# Nanobody variants against a helix-turn-helix regulator

An aspartate in a loop of the target, a helix-turn-helix transcriptional regulator from *Actinotignum urinale*, lies where CDR1 and CDR2 of the starting nanobody converge. Around it are more acidic residues, hydrophobic side chains and a loop histidine.

Target sequence: MTSPLTPEQHVAWALARTVRSRREDLHMSQDDLAFSAGINRSTIQCLENAVSDLKTRVPANPRLHTLFKLADALDLTIGELLKDVEEAYGGPHASIDIEIRRNK

Starting nanobody: DVQLVESGGGVVQPGGSLRLSCVASGYSLSSFFVGWYRQAPGKEREKVAHITSRGSTLYADSAKGRFTISRDESKNTVYLQMNSLRPEDTAAYYCRAILRGPSTDYWGQGTLVTVSS

Computed backbone of the complex, before any changes:
């Protein structure tokens, strides 16, 4: 049996997928995104791997202003950037929501 | 549905200038990421420049310093000003518009640019 991802890992991967998918839709390299957002390319690489550091592999936890810079460069609102992040977080009632859907 | 129409292409000599226009109907381009792409015969389509819905721009290395992308909201038009044109800029030029959120792509039919003496 494999261990489930931690909440922090779920959140970090949701952001990573959103950033990568949107960047690719816009035909931007990681260098292009780094330039447009004013963020180091290594930070973009880490974000798209859902980590803050490739060696320690601590789940990514970017600062708020980093998220706004990403949203602007990817032509998203902050809400659109974080839509799947919020769903991955699940909130305090995530288990209840799952049970309700199952009883349909 | 969104329709995009490119215009402004033509034949120019090296060193010349052209301004391409992309006009949208059915929806305001101010809500779109808009990119200019080009495809030379036998080559893959490549991005030349883009402008975000908030006005931020990015240029391919081949376009930097020579091309300028801009938007005129009053005319619902995005422009590509091309200066110092070279024979290698010869291509069909396409406008692409992407809605925010779900990536719904719209492409124009293209306008031909030929740079030759």
């Amino acid at each position: 049996m494999t261990s489930p991802l931690t909440p922090e890992q779920h959140v970090a991967w949701a952001l990573a997928r959103t950033v990568r998918s949107r960047r690719e839709d816009l035909h931007m390299s990681q260098d292009d995104l780094a330039f447009s957002a004013g963020i180091n390319r290594s930070t973009i690489q880490c974000l798209e791997n859902a980590v803050s550091d490739l060696k320690t592999r601590v789940p990514a936890n970017p600062r708020l202003h980093t998220l706004f810079k990403l949203a602007d460069a990817l032509d998203l609102t902050i809400g659109e950037l974080l839509k799947d992040v919020e769903e991955a977080y699940g909130g305090p009632h995530a288990s209840i929501d799952i049970e309700i859907r199952r009883n349909k | 549905d969104v329709q995009l129409v490119e215009s402004g292409g033509g034949v120019v000599q090296p060193g010349g200038s052209l301004r391409l226009s992309c006009v949208a109907s059915g929806y305001s381009l101010s809500s779109f990421f808009v990119g200019w792409y080009r495809q030379a015969p036998g080559k893959e389509r490549e991005k030349v420049a883009h402008i975000t819905s908030r006005g931020s721009t990015l240029y391919a290395d081949s376009a930097k310093g020579r091309f300028t992308i801009s938007r005129d909201e009053s005319k619902n038009t995005v422009y590509l000003q091309m200066n110092s044109l070279r024979p290698e800029d010869t291509a069909a030029y396409y406008c692409r518009a992407i809605l925010r959120g779900p990536s719904t792509d719209y492409w124009g039919q293209g306008t031909l640019v030929t740079v030759s003496s």

That aspartate is target D75, and the histidine is target H27. Numbering is sequential along each chain, not by an antibody scheme. All structures and binding changes here come from computer predictions, not measurements. Every replacement is in the nanobody, and each variant is compared with the parent sequence, the best design up to that point.

## F33Y/R54L

F33 in CDR1 rests on target L26 and D75 and hydrogen-bonds to D75 through its backbone. R54 in CDR2 forms a salt bridge with target D72 and a hydrogen bond to the L76 backbone. The variant ranks lower. Y33 and L54 still lie against the target, but those polar bonds are gone, which may explain the decline.

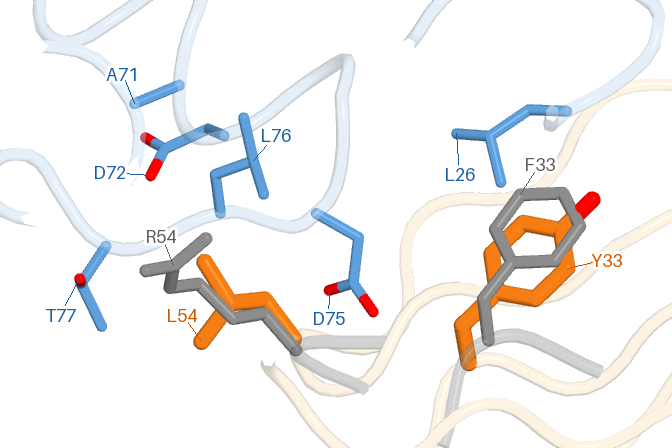
F33Y/R54L near target L26, D72 and D75, with old side chains gray, new ones orange and target residues blue. Only one of the repeated predictions is pictured each time, with dashes for its possible hydrogen bonds; the discussion ignores those that don't recur across predictions.

## S56L/I98L

S56 in CDR2 has no lasting contact, and I98 in CDR3 grazes target R22, D25 and L26. The pair is predicted to boost binding and joins the parent sequence. L56 settles on target A73, while L98 remains peripheral. The added hydrophobic contact is a plausible cause, though neither replacement is tested alone.

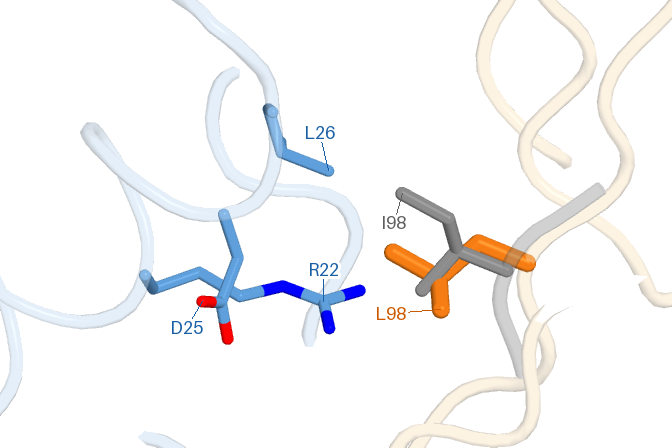
I98L beside target R22, D25 and L26.

## T52S/S103T

T52 in CDR2 lies against target D75, and S103 in CDR3 brushes target R22 and D25. Predicted affinity decreases. S52 still meets D75 and T103 still brushes D25, so the contacts offer little explanation.

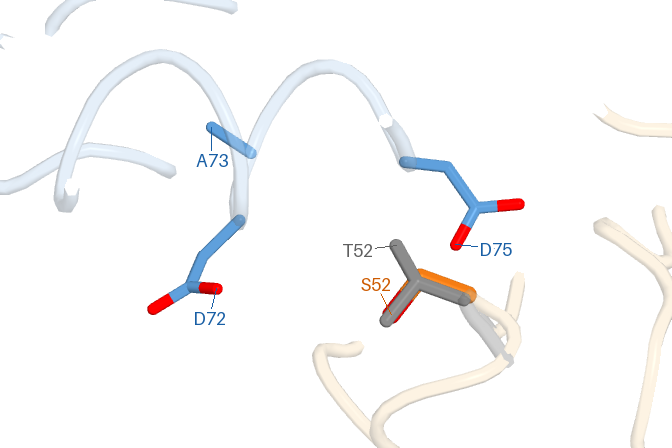
T52S beside target D72, A73 and D75.

## S53H/R54I

S53 in CDR2 hydrogen-bonds to target D75 through both backbone and side chain, next to the R54 salt bridge with target D72. The ranking is about level, and the parent sequence stays. H53 keeps the bonds to D75, I54 rests on D72, and nanobody R100 gains a salt bridge with target E80. The D72 bridge thus seems dispensable in this setting.

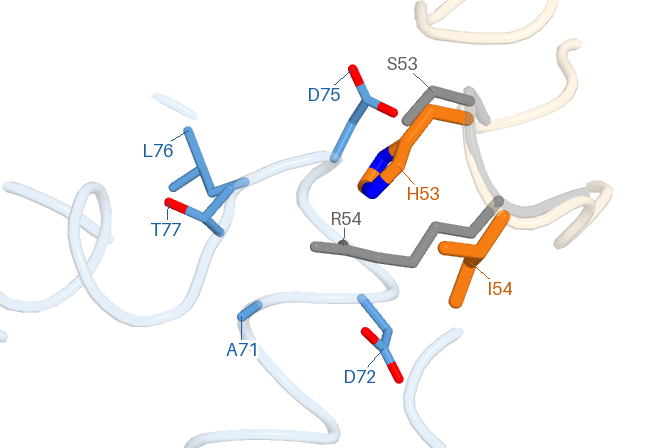
S53H/R54I beside target D72, D75 and L76.

## R96D/L98Y

In CDR3, R96 hydrogen-bonds to target H27 and the D25 backbone, while L98 skims target R22 and L26. Predicted affinity decreases sharply. Y98 takes over those bonds, but D96 hardly reaches H27, and the nanobody's framework Y37 loses its own bond to H27. Placing a carboxylate near acidic D25 may be part of the cost.

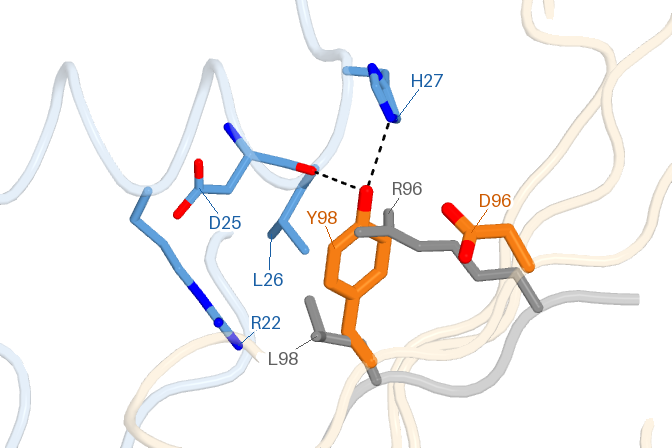
R96D/L98Y beside target D25, L26 and H27.

## F32L/G101P

F32 in CDR1 only grazes target D75, as G101 in CDR3 does target E80. This variant ranks higher and becomes the parent sequence. L32 stays marginal, P101 lies against target L76, and nanobody R100 closes onto E80. Proline may add nonpolar surface and steady the loop, although F32L could also contribute.

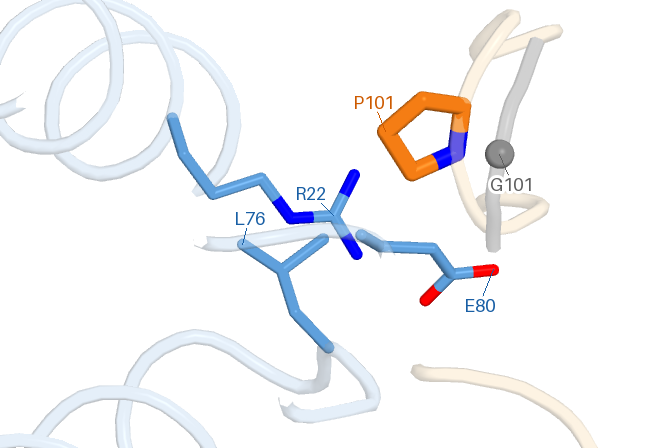
G101P beside target R22, L76 and E80.

## H50R/L99Y

H50 in CDR2 sits against target M28, and L99 in CDR3 brushes target R22. Together the replacements are predicted to diminish binding severely. No reliable complex emerges, so new contacts cannot be read. A long, charged arginine may fit poorly against methionine, but the tyrosine could also be responsible.

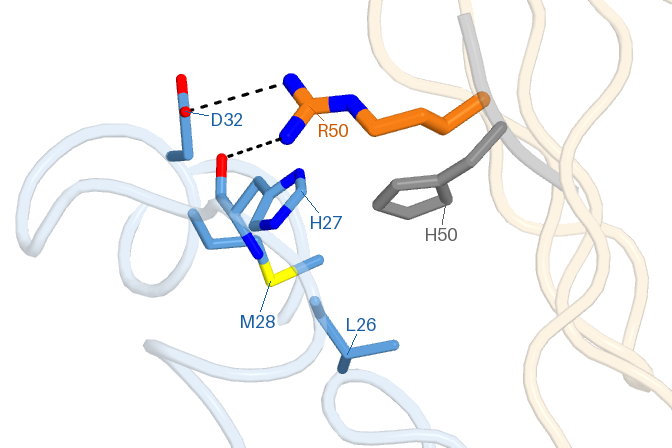
H50R near target H27, M28 and D32.

## T52H/R54F

T52 contacts target D75, while R54 bonds to target D72 and the L76 backbone. The result ranks lower. H52 hydrogen-bonds to the backbone of target D72 and A73, and F54 leans on D72, but the salt bridge goes, as do the nanobody's F33 bond to D75 and L56 contact with D72. Two rings may disturb their neighbors enough to outweigh the new bonds.

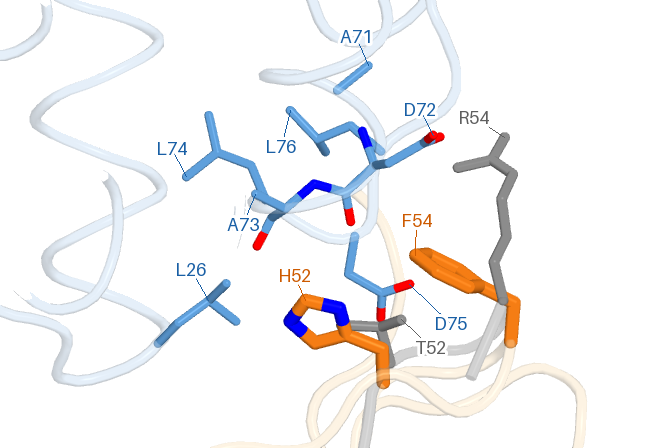
T52H/R54F beside target D72, A73 and D75.

## F33N/R100N

F33 covers target L26 and D75, and R100 in CDR3 pairs with target E80. Predicted affinity falls steeply, and the nanobody's placement becomes uncertain. Asparagine supplies neither a broad hydrophobic face nor a positive charge, so either loss could matter.

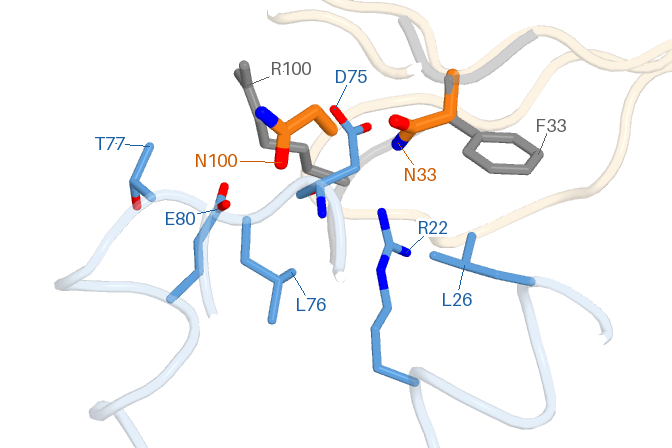
F33N/R100N laid onto the parent pose, near target L26, D75 and E80.

## H50F/R100N

H50 touches target M28, and R100 forms the salt bridge with target E80. The variant ranks far lower, with no dependable binding orientation. R100N is shared with the previous variant, suggesting that the arginine matters, but both times it accompanies a change at another interface position.

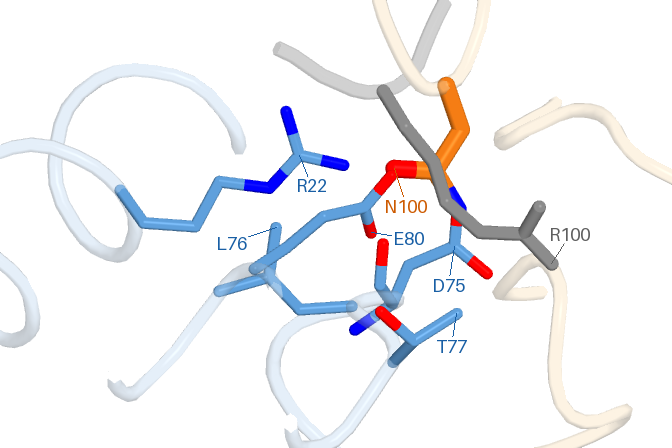
R100N laid onto the parent pose, near target L76, T77 and E80.

## L58Y/R96K

L58 in CDR2 nestles among target M28, D32 and F35, and R96 bonds to the target D25 backbone. A large decrease in affinity is predicted, and the modelled complex is too uncertain to interpret. Tyrosine may be too bulky for the leucine's place, and lysine offers fewer ways to hydrogen-bond than arginine.

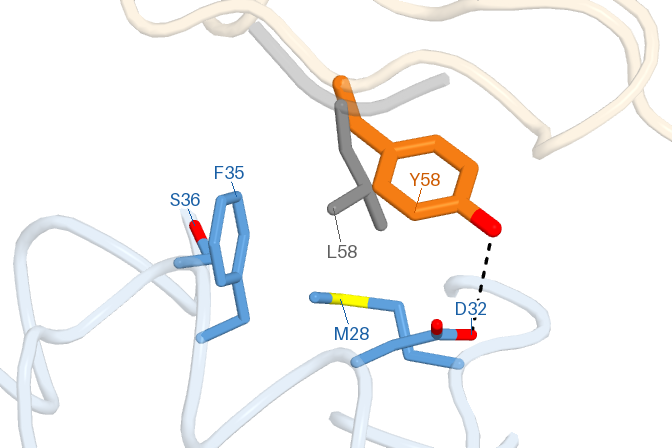
L58Y beside target M28, D32 and F35.

## R96Y/L98I

R96 bonds to the backbone of target D25, and L98 rests on the same residue. Predicted affinity is essentially unchanged, so the pair is not kept. Y96 lies against target H27, I98 meets target L26, and nanobody S103 bonds to D25. These gains may balance contacts lost by nanobody F33, K47 and L58. Position 96 apparently can do without a positive charge.

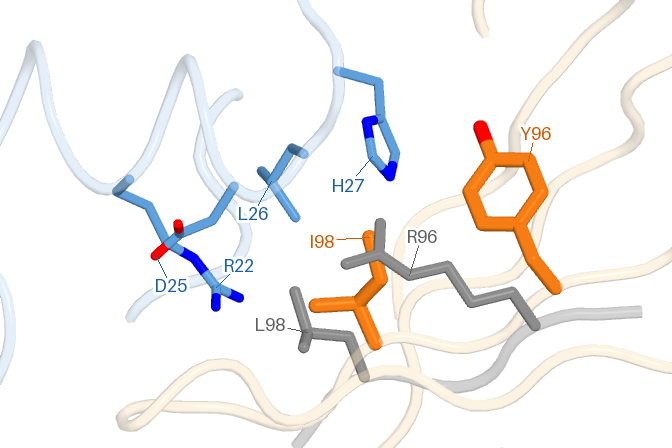
R96Y/L98I beside target D25, L26 and H27.

## R54T/L58R

R54 bonds to target D72 and L76, while L58 contacts target M28, D32 and F35. The combination is predicted to diminish binding greatly. T54 scarcely reaches the target, and R58 gains a salt bridge with D32 but leaves M28. The new charge pair evidently does not make up for what the two positions lose.

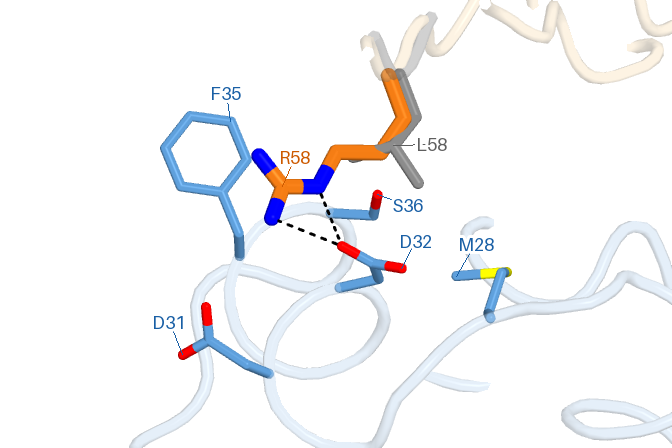
L58R beside target M28, D32 and F35.

## L32V/L58I

L32 grazes target D75, and L58 occupies the patch formed by target M28, D32 and F35. This variant ranks lower. V32 remains marginal, while I58 trades M28 for target S36. Even an isomer of leucine sits differently here, hinting that shape matters as well as hydrophobicity.

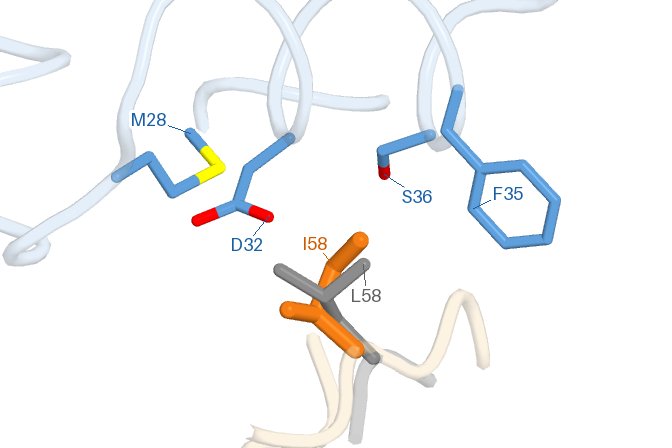
L58I beside target M28, F35 and S36.

## F33W/S53G

F33 lies on target L26 and D75, and both F33 and S53 hydrogen-bond to D75. The ranking hardly moves, and the parent sequence is retained. W33 covers the same residues without the hydrogen bond, while G53 keeps only its backbone bond. A larger ring and the loss of the serine hydroxyl appear tolerable, at least together.

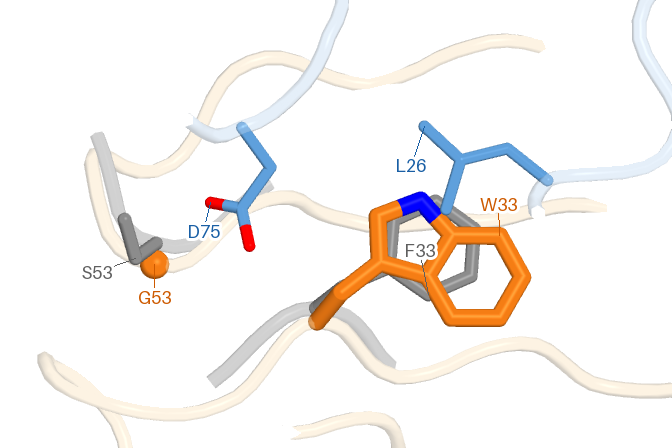
F33W/S53G beside target L26 and D75.

## P102R/S103P

In CDR3, P102 makes no persistent contact, and S103 hydrogen-bonds to target R22. Predicted affinity increases, and both replacements enter the parent sequence. The backbones of nanobody R102 and P101 now bond to R22, while P103 just brushes target D25. Nanobody R96 and L98 also settle against target H27 and L26, though P101 leaves L76 and F33 loses its D75 bond. Moving the proline probably reshapes the loop so that its backbone faces R22.

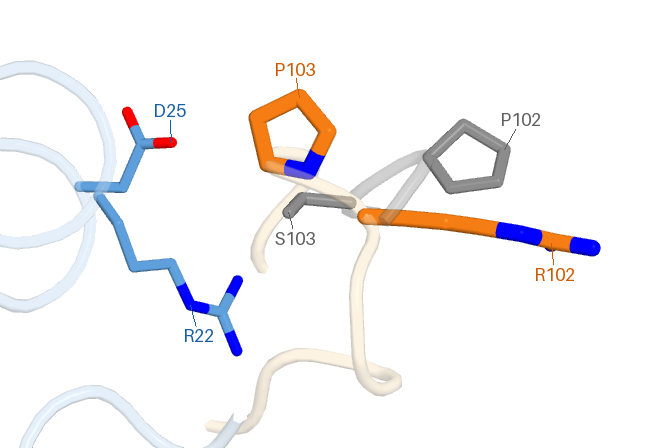
P102R/S103P beside target R22 and D25.

## T52S/S53E

T52 rests on target D75, and S53 hydrogen-bonds to it. The variant ranks much lower and yields no trustworthy arrangement of the two proteins. Histidine and glycine are tolerated at position 53 in other variants, so repulsion between glutamate and D75 is a likely factor. T52S, also present in an earlier lower-ranked variant, may add to it.

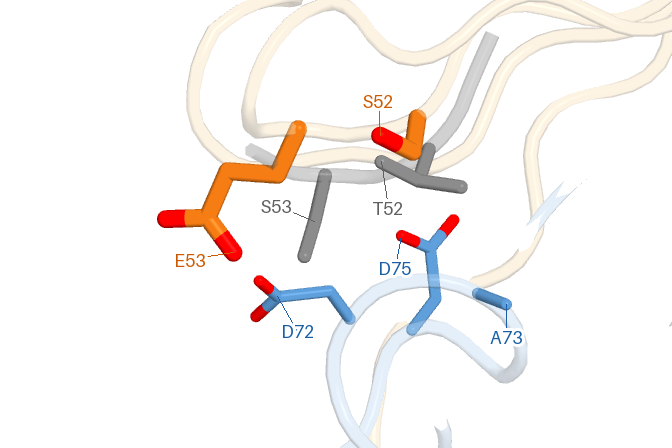
T52S/S53E near target D72, A73 and D75.

## L32P/F33Y

L32 lightly touches target D75, and F33 lies across target L26 and D75. These replacements are predicted to diminish binding substantially. Y33 keeps its partners, but P32 loses contact. Nanobody R96 and R100 gain salt bridges with target D25 and D75, while contacts with target H27 and F35 are lost. Proline may distort CDR1, though F33Y also appears in the first, lower-ranked variant.

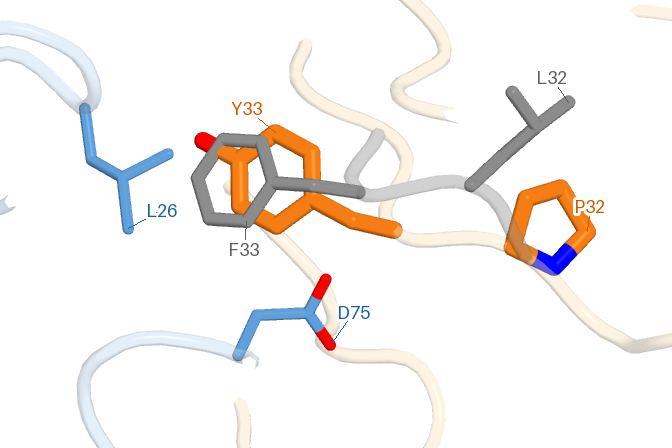
L32P/F33Y beside target L26 and D75.

## The best design

The best design carries F32L/S56L/I98L/G101P/P102R/S103P. It ranks far higher than the starting nanobody, and its interface is predicted with confidence.

Final nanobody: DVQLVESGGGVVQPGGSLRLSCVASGYSLSSLFVGWYRQAPGKEREKVAHITSRGLTLYADSAKGRFTISRDESKNTVYLQMNSLRPEDTAAYYCRALLRPRPTDYWGQGTLVTVSS

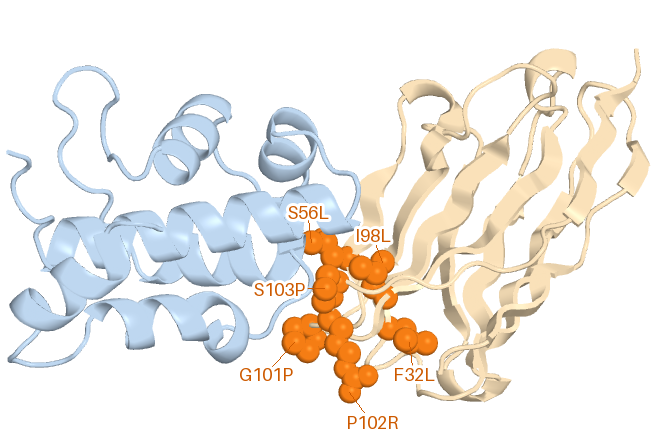
The final complex, with the target pale blue, the nanobody pale orange and side chains that differ from the start as orange spheres.

## What the target wants from a binder

Because all replacements come in pairs, preferences at single positions are inferences. Around target D75, the predictions favor phenylalanine or possibly tryptophan at nanobody position 33, threonine at 52, and an uncharged residue at 53 whose backbone can bond to the aspartate. Nanobody R54 complements target D72, although isoleucine can be tolerated.

The nonpolar patches favor leucine at nanobody position 56, over target A73, and at 58, against target F35, with H50 retained on target M28. Target H27 is held by the nanobody's framework Y37 and K47, along with arginine or perhaps tyrosine at 96. In CDR3, the predictions favor L98 on target L26, R100 paired with target E80, and a P101, R102, P103 stretch that presents its backbone to target R22.

They disfavor variants with acidic residues at nanobody positions 53 or 96, proline at 32, tyrosine or asparagine at 33, asparagine at 100, or any of the replacements tried at 50, 52 and 58. Although the site is acidic, an extra salt bridge does not by itself ensure higher predicted affinity.